# Design review: an antibody Fv against a Chloroflexota Ig-like protein

The target was a bacterial Ig-like domain-containing protein from Chloroflexota, possibly just one domain of it.

Target sequence: MPTATVTPVPTATPTPEPTPTSTPRSVTFNLALDFEGIGDESVVRSDTVLLRGRTTPDAIVSVNGVIIPVQADGTFELTLALDPGPNLIEIVASDLDGNSVSSSLAIISIPEDSP

Starting Fv, with VH and VL each numbered sequentially: VH: DVQLQESGPSLVKPSQTLSLTCSVTGDSIKNKSWSWIRKFPGNRLEYMGYVQNPENIDYNPSLKSRISITRDTSKNQYYLDLNSVTTEDTATYYCANGFFDYWGQGTLVTVSA VL: DIVLTQSPATLSVTPGNSVSLSCRASQSVSSSLHWYQQKSHESPRLLIKAASTLESGIPSRFSGSGSGTDFTLSINSVETEDFGMYFCQQNRESPWTFGGGTKLEIK

Folding the sequences together gives this model.
């Protein structure tokens, strides 16, 4: 399954650097994904898709190996370029302590007619 | 465990509309793609189309004037209507998800006078 | 429409021997080519996705290779449960299409 091409056109303003508090917590690291009108096992009628999600604040998020901006509240947004047919989108959220979670989204692209 | 089950008539007369229902259990049909595929005598498979939502439907151009695929999320079902059938529409009809990785049992529909 | 041509139409094999089934696309489908098995009175079952990725639960004697226009499904040491029809399918471009099938039967 071809991997969706990450088009790095970030729409988010860089997250302000938080005031660090280096206290370990027993909080479970979570990745949440919210897609506007799109989910796993779906079809998009475009050569792009808008990926929106939420994770723990201060997490580092990569999409198909490309690090993307994450807002202070843990939200992120990215427009991805798609190949025609099936695309695999792999999302990894991680912290600097080596904890990580991952999720995958498989979608099919049927682009609009092109000349 | 997602399961798909076709239901509808097994015999339809020429010029009538063939109407089938796919009932989906084990997952919601919302926000996913759902397809109809048919297998003719002689083992030829044909993708007919998919529905995801009213603004995201695709039909095989060979059928586009005769086919309608719709859904009812409250019943977790989606439907096939194929108008103006002829004997050439005799086939086993399958429902499947949009990636074709899970399929119903199939239902044979014979079009005969 | 992308036409998928499967050959041979029928392949007779003694259990224990290995076989390869061919699927040729009329234009490139990149890796968007998938393989299905359909036994008598059953629904199709996905074997290989994206040319070479083995579907979960499928025996490792099945493998797929190829990209672009030429694809191969290989079955190492055919077992009696493997006889039936084999189809390739592309979803690179709508309308999504299937090959005409190869019947694998006991010699």
């Amino acid at each position: 399954m071809p991997t969706a091409t990450v088009t790095p056109v970030p729409t988010a303003t860089p997250t302000p650097e938080p005031t660090p508090t280096s206290t370990p917590r027993s909080v479970t690291f979570n990745l949440a994904l919210d897609f506007e009108g799109i989910g796993d096992e779906s079809v998009v009628r475009s050569d792009t898709v808008l990926l929106r999600g939420r994770t723990t604040p201060d997490a580092i998020v990569s999409v198909n190996g490309v690090i993307i901006p994450v807002q202070a509240d843990g939200t992120f947004e990215l427009t991805l370029a798609l190949d025609p047919g099936p695309n695999l989108i792999e999302i990894v959220a991680s912290d600097l302590d080596g904890n990580s979670v991952s999720s995958s989204l498989a979608i099919i692209s049927i682009p609009e007619d092109s000349p | 465990d997602v399961q798909l089950q076709e239901s509808g008539p097994s015999l339809v007369k020429p010029s009538q509309t063939l109407s089938l229902t796919c009932s989906v259990t084990g997952d919601s049909i919302k926000n996913k793609s759902w397809s109809w595929i048919r297998k003719f005598p002689g083992n030829r498979l044909e993708y007919m189309g998919y529905v995801q939502n009213p603004e995201n439907i695709d039909y095989n151009p060979s059928l586009k004037s005769r086919i309608s695929i719709t859904r009812d999320t409250s019943k977790n079902q989606y439907y096939l209507d194929l108008n103006s059938v002829t004997t050439e529409d005799t086939a086993t009809y399958y429902c499947a998800n949009g990636f074709f990785d899970y399929w119903g049992q199939g239902t044979l529909v014979t079009v005969s006078a | 429409d992308i036409v998928l041509t499967q050959s041979p139409a029928t392949l007779s094999v003694t259990p224990g021997n290995s076989v390869s089934l061919s699927c040729r696309a009329s234009q490139s489908v990149s890796s968007s080519l998938h393989w299905y098995q359909q036994k008598s009175h059953e629904s199709p079952r996905l074997l290989i996705k994206a040319a070479s990725t083995l579907e979960s639960g499928i025996p490792s004697r099945f493998s797929g290779s190829g990209s672009g226009t030429d694809f191969t499904l290989s079955i190492n040491s055919v077992e009696t449960e493997d006889f039936g029809m084999y189809f390739c399918q592309q979803n690179r471009e709508s309308p999504w299409t299937f090959g005409g099938g190869t019947k694998l039967e006991i010699k």

Every structure and binding outcome here came from computational prediction, and nothing was measured.

Candidate 1. Owing to VH Ile57Trp and VH Phe99Ile, the modelled complex weakened, and the starting design remained the incumbent. Position 57, in CDR-H2, kept its backbone hydrogen bond to target Arg45. In CDR-H3, Phe99 had lain against target Glu41 and the strand residues Ala106, Ile107 and Ile108, but isoleucine reached only Glu41. That glutamate also lost its salt bridge to VH Lys32 and its hydrogen bond to VH Tyr102. Losing the broad aromatic ring was a plausible cause, although the mutations were not tested separately.

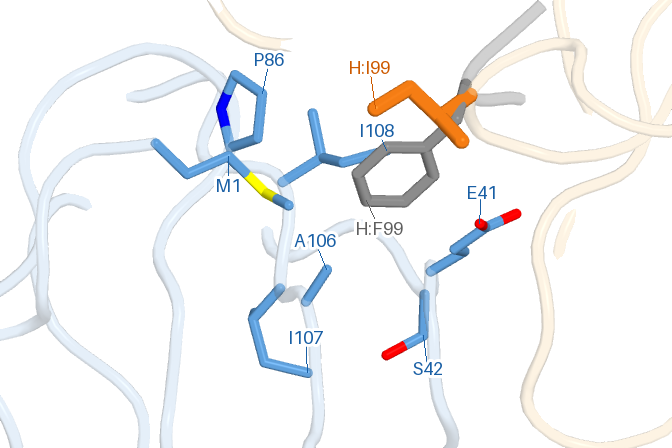
VH Phe99Ile near target Glu41, Ala106, Ile107 and Ile108, with the old side chain in gray, the new one in orange and target residues in blue. Here and below, any dashes link polar atoms that lie close in one sampled model; the text goes by what most predictions agree on, which may be fewer bonds.

Candidate 2. VH Lys32Gly: a worse binder by prediction, so it was dropped. This CDR-H1 lysine had rested against target Glu41 and formed a salt bridge with it, whereas glycine only grazed target residues 40 to 42. Glu41 also lost its hydrogen bond to VH Tyr102 and now sat near the like-charged VH Asp101. This acidic loop appeared to favor a positive partner, though the added flexibility of glycine may also have hurt.

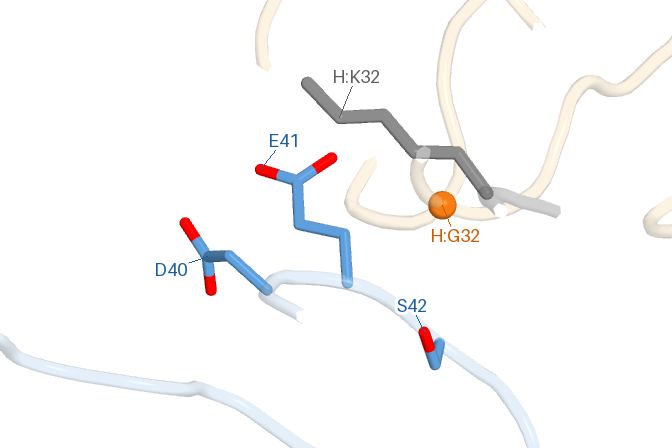
VH Lys32Gly with target Asp40, Glu41 and Ser42.

Candidate 3. With VH Asn56Glu and VH Gly98Ser, predicted affinity rose above the incumbent's, and both mutations were carried forward. In CDR-H2, Asn56 had hydrogen-bonded to the backbone of target Val43 and leaned on Arg45, while glutamate made no lasting contact. In CDR-H3, Gly98 had skimmed target Ile108, and serine skimmed Val43 as well. Elsewhere, VH Phe99 gained contact with target Met1 and VL Trp96 with Val43, but the tyrosines at VH 50 and 102 lost hydrogen bonds. These mixed changes did not clearly explain the gain.

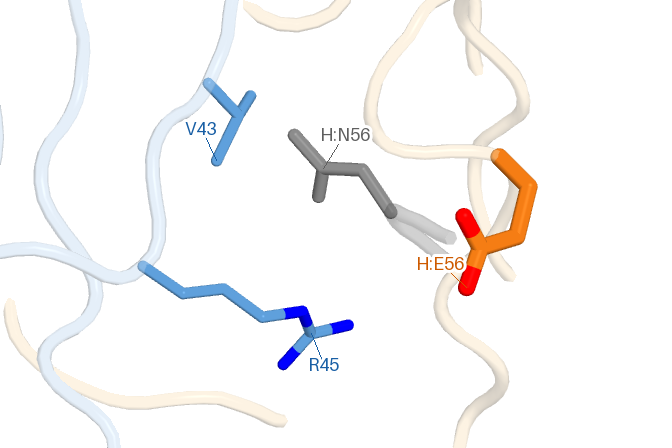
VH Asn56Glu with target Val43 and Arg45.

Candidate 4. Owing to VL Ala50Tyr and VL Asn91Leu, the complex was predicted to loosen, and neither was kept. In CDR-L2, Ala50 had touched target Met1, while tyrosine lay on Pro86 instead. Leu91, in CDR-L3, met Pro86 much as asparagine had. VH Phe99 also shifted from Met1 to Pro86, and a salt bridge between VH Asp58 and target Arg45 disappeared. Aromatic rings often pair well with proline, but gathering so much bulk around this one may have disturbed the fit.

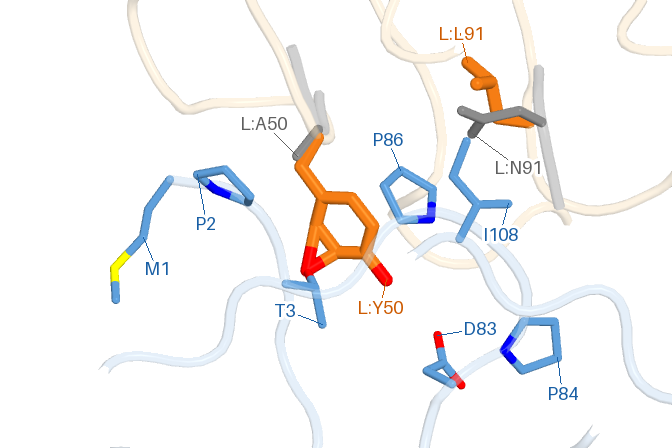
VL Ala50Tyr and VL Asn91Leu with target residues including Met1, Pro84, Pro86 and Ile108.

Candidate 5. VH Ser98Leu: a better predicted binder, and the new incumbent. Serine had hardly reached target Val43 and Ile108, whereas leucine settled against both, along with Glu41 and Ser42. VH Tyr50 regained its hydrogen bond to target Arg45, although VH Lys32 lost its salt bridge. Leucine probably filled an underused, partly hydrophobic space between the target's loop and strand. As the only mutation, it could be credited with the gain.

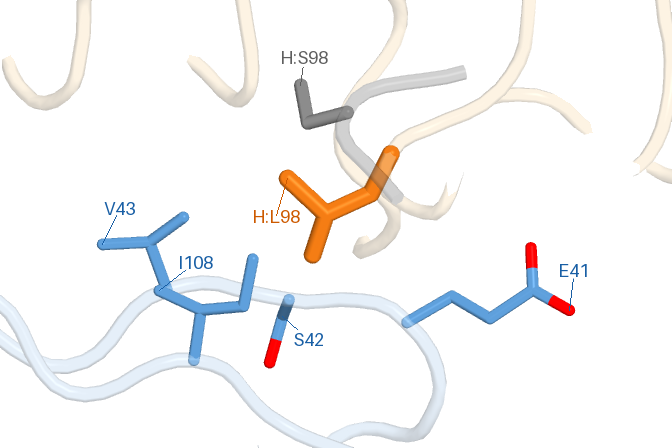
VH Ser98Leu with target Glu41, Ser42, Val43 and Ile108.

Candidate 6. With VH Ser33Tyr and VH Glu56Asp, predicted affinity sank far below the incumbent's, and the pair was discarded. Ser33, in CDR-H1, had made a backbone-to-backbone hydrogen bond with target Glu41. Glu56 had by then settled against target Val43 and formed a salt bridge with Arg45. The mutant could not be placed reliably, so its contacts were unknown. Tyrosine may have been too large for such a close backbone approach, or aspartate too short for the arginine.

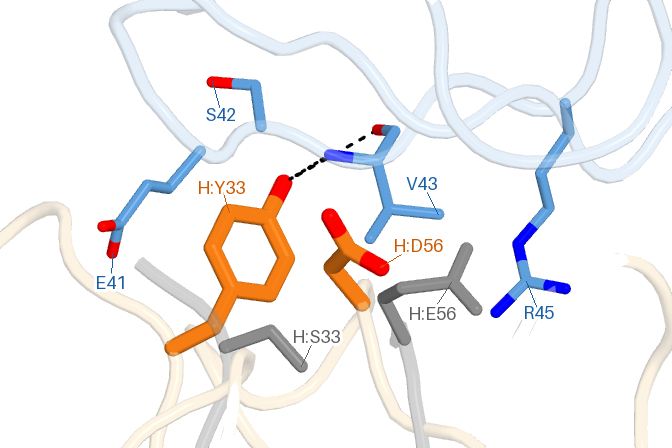
VH Ser33Tyr and VH Glu56Asp with target Glu41, Ser42, Val43 and Arg45.

Candidate 7. Under VH Tyr50Phe, the modelled complex held about as well as before, and the incumbent stayed. Removing the hydroxyl from this CDR-H2 residue cost its hydrogen bond to target Arg45, but the ring remained on Val43 and also met Ile110. Arg45 picked up a salt bridge with VH Asp58. The ring therefore seemed to matter more than the hydroxyl.

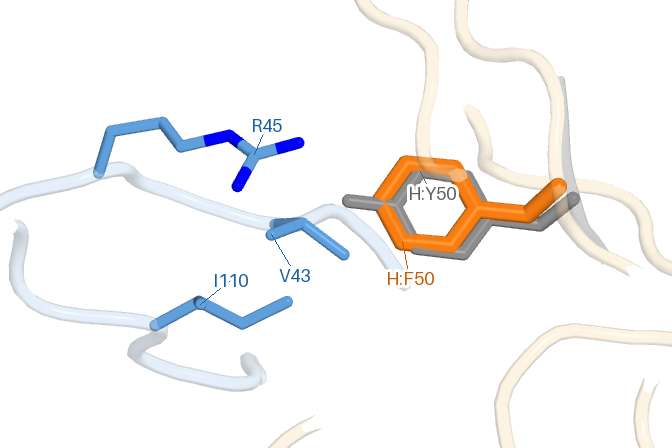
VH Tyr50Phe with target Val43, Arg45 and Ile110.

Candidate 8. VH Ile57Asn: no real change in predicted binding, so it was not adopted. Isoleucine had only brushed target Arg45 in the incumbent, and asparagine made a backbone hydrogen bond to it. Isoleucine and tryptophan had made the same bond in earlier models, which suggested that the side chain here contributed little.

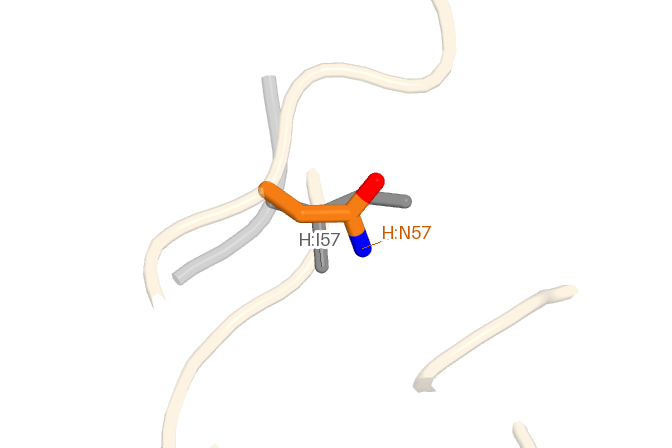
VH Ile57Asn, with no target residue near enough to be drawn.

Candidate 9. With VH Glu56Asn and VL Ala50His, computed affinity climbed above the incumbent's, and this design took over. Restoring Asn56 traded the salt bridge with target Arg45 for a hydrogen bond to the Val43 backbone, while keeping contact with the arginine. VL His50 lay against target Met1 and Pro86, where alanine had scarcely reached Met1. The salt bridge from VH Lys32 to target Glu41 also returned. Either mutation could have supplied the gain, and the result hinted that Glu56 had not been the helpful half of candidate 3.

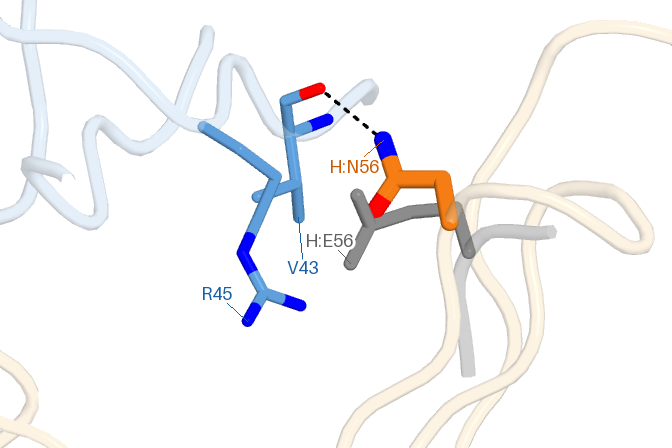
VH Glu56Asn with target Val43 and Arg45.

Candidate 10. Owing to VH Asn56Lys and VH Leu98Thr, the predicted complex weakened sharply, and both were rejected. The mutations removed the asparagine that bonded to the target Val43 backbone and the leucine that sat between Val43 and Ile108. No dependable binding arrangement emerged. Lysine could have been repelled by target Arg45, and the smaller, more polar threonine could have left the leucine's space unfilled, but their effects could not be separated.

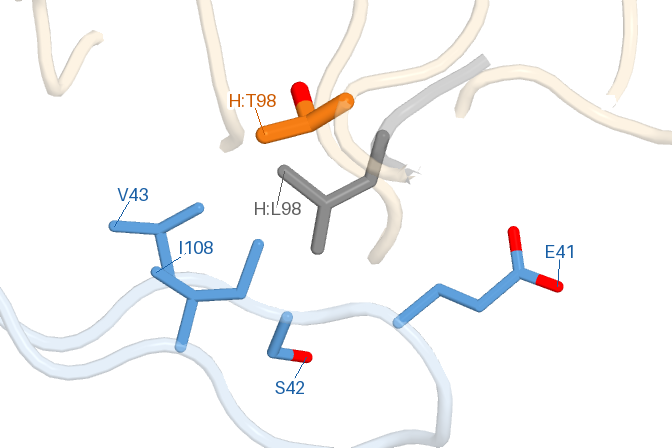
VH Leu98Thr with target Glu41, Ser42, Val43 and Ile108.

Candidate 11. VL Ser31Asn with VL His50Ala: essentially unchanged predicted binding, leaving the incumbent in place. In CDR-L1, Ser31 had made no persistent contact, and asparagine just grazed target Met1 and Pro2. Alanine gave up the histidine's contacts with Met1 and Pro86. Unless Asn31 compensated, those contacts were worth little, which pointed to VH Asn56 as the likelier source of the gain in candidate 9.

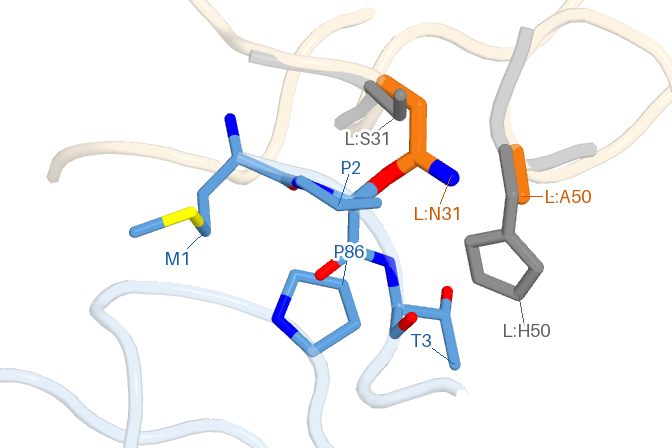
VL His50Ala and VL Ser31Asn with target Met1, Pro2, Thr3 and Pro86.

Candidate 12. The VH Leu98Met variant's predicted affinity fell below the incumbent's, so leucine stayed. Methionine kept the contacts with target Glu41, Ser42, Val43 and Ile108 and even reached Ile107, so the contacts alone did not explain the decline. The branched leucine may have fitted more snugly, or the more flexible methionine may have paid more to become ordered.

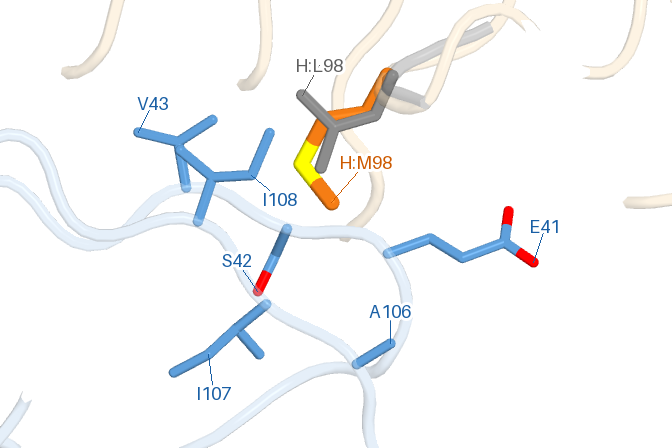
VH Leu98Met with target residues including Val43, Ile107 and Ile108.

Candidate 13. Owing to VH Tyr50His and VH Gln52Asp, the modelled complex weakened greatly, and the pair was set aside. His50 still touched target Val43 but lost the tyrosine's contact with Ile110 and its hydrogen bond to Arg45. Asp52, also in CDR-H2, kept the glutamine's contact with target Ser42 and its bond to the Val43 backbone. Since phenylalanine had managed without the Arg45 bond, likelier causes were a smaller, more polar ring at 50 or a new negative charge near the target's acidic loop.

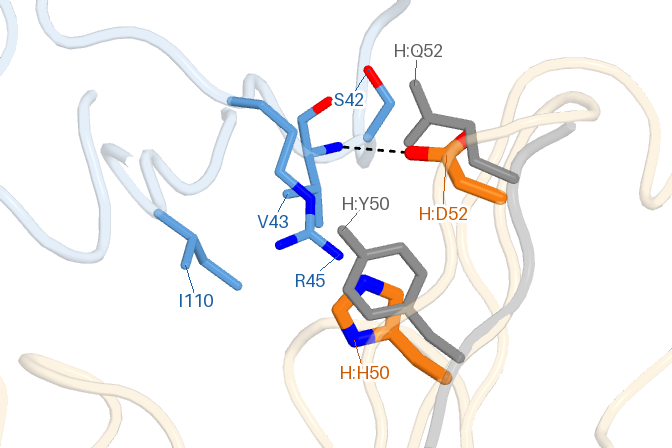
VH Tyr50His and VH Gln52Asp with target Ser42, Val43, Arg45 and Ile110.

Candidate 14. VH Gln52Arg: a far worse predicted binder, and not retained. Glutamine had rested on target Ser42 and hydrogen-bonded to the Val43 backbone. Arginine instead formed a salt bridge with target Glu41, and the Fv bound in a different arrangement. The long, charged side chain probably could not fit the glutamine's place, and the new salt bridge did not make up for that.

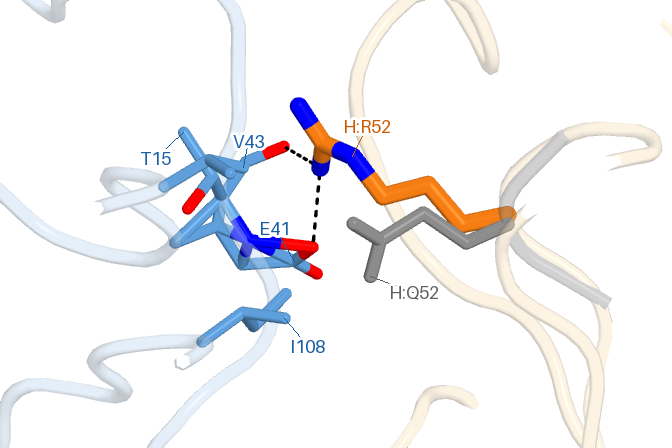
VH Gln52Arg, with the old binder laid onto the new pose, and target Thr15, Glu41, Val43 and Ile108.

Candidate 15. With VH Tyr50Arg and VL Arg92Lys, predicted affinity dropped far below the incumbent's, and neither was kept. Arg50 still touched target Val43, but it lost Ile110 and replaced a hydrogen bond to target Arg45 with a close approach of like charges. In CDR-L3, Lys92 bonded to the backbone of target Pro84, against which arginine had rested. Repulsion and the loss of the ring at VH 50 seemed the likelier causes, although that mutation was not tested alone.

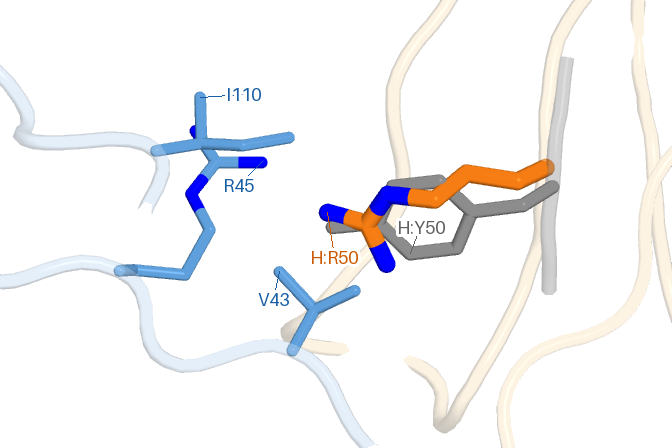
VH Tyr50Arg with target Val43, Arg45 and Ile110.

Candidate 16. Owing to VH Asp58Ser, the predicted complex became much weaker, and the incumbent stood. This CDR-H2 aspartate had made only glancing contact with target Arg45 and Ile110. With serine, the Fv adopted another pose, in which Ser58 hydrogen-bonded to target Asn30. The aspartate's slight contacts did not account for so large a loss. It had formed a salt bridge with Arg45 in several other models, however, so its charge may have helped orient the Fv.

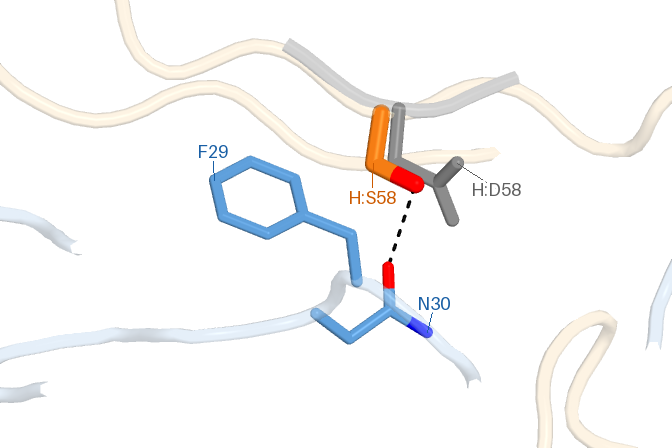
VH Asp58Ser, with the old binder laid onto the new pose, and target Phe29 and Asn30.

The best design overall was candidate 9, which differed from the start only by VH Gly98Leu and VL Ala50His. It was predicted to bind far better than the starting Fv, with a confidently modelled interface.

Final sequence: VH: DVQLQESGPSLVKPSQTLSLTCSVTGDSIKNKSWSWIRKFPGNRLEYMGYVQNPENIDYNPSLKSRISITRDTSKNQYYLDLNSVTTEDTATYYCANLFFDYWGQGTLVTVSA VL: DIVLTQSPATLSVTPGNSVSLSCRASQSVSSSLHWYQQKSHESPRLLIKHASTLESGIPSRFSGSGSGTDFTLSINSVETEDFGMYFCQQNRESPWTFGGGTKLEIK

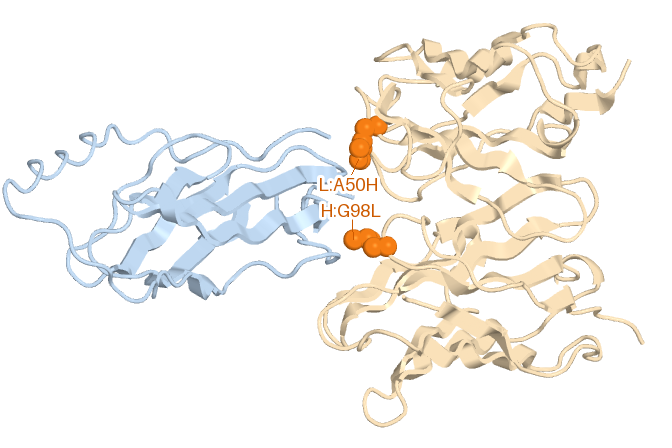
The whole final complex, with the target in pale blue, the binder in pale orange and the side chains that differ from the start as orange spheres.

The predictions favored a binder that gripped the target's Glu41 to Arg45 loop while covering the hydrophobic residues Ala106 to Ile108 and Ile110. Leucine at VH 98 bridged these regions and did better than serine or methionine. Phenylalanine at VH 99 covered the strand, and either tyrosine or phenylalanine suited VH 50. Along the loop, the models favored lysine at VH 32 for target Glu41, neutral amides at VH 52 and 56 for the Val43 backbone, and aspartate at VH 58 near Arg45. VL Trp96 covered target Ile108 and Ile110 but was never varied, while VH 57 and the VL 50 contact with the target appeared less critical.

The clearest things to avoid were glycine at VH 32, arginine at VH 52 and serine at VH 58. Paired mutations also cautioned, less conclusively, against positive charge facing target Arg45, bulk at VH 33, loss of the ring at VH 99 and crowding around target Pro86.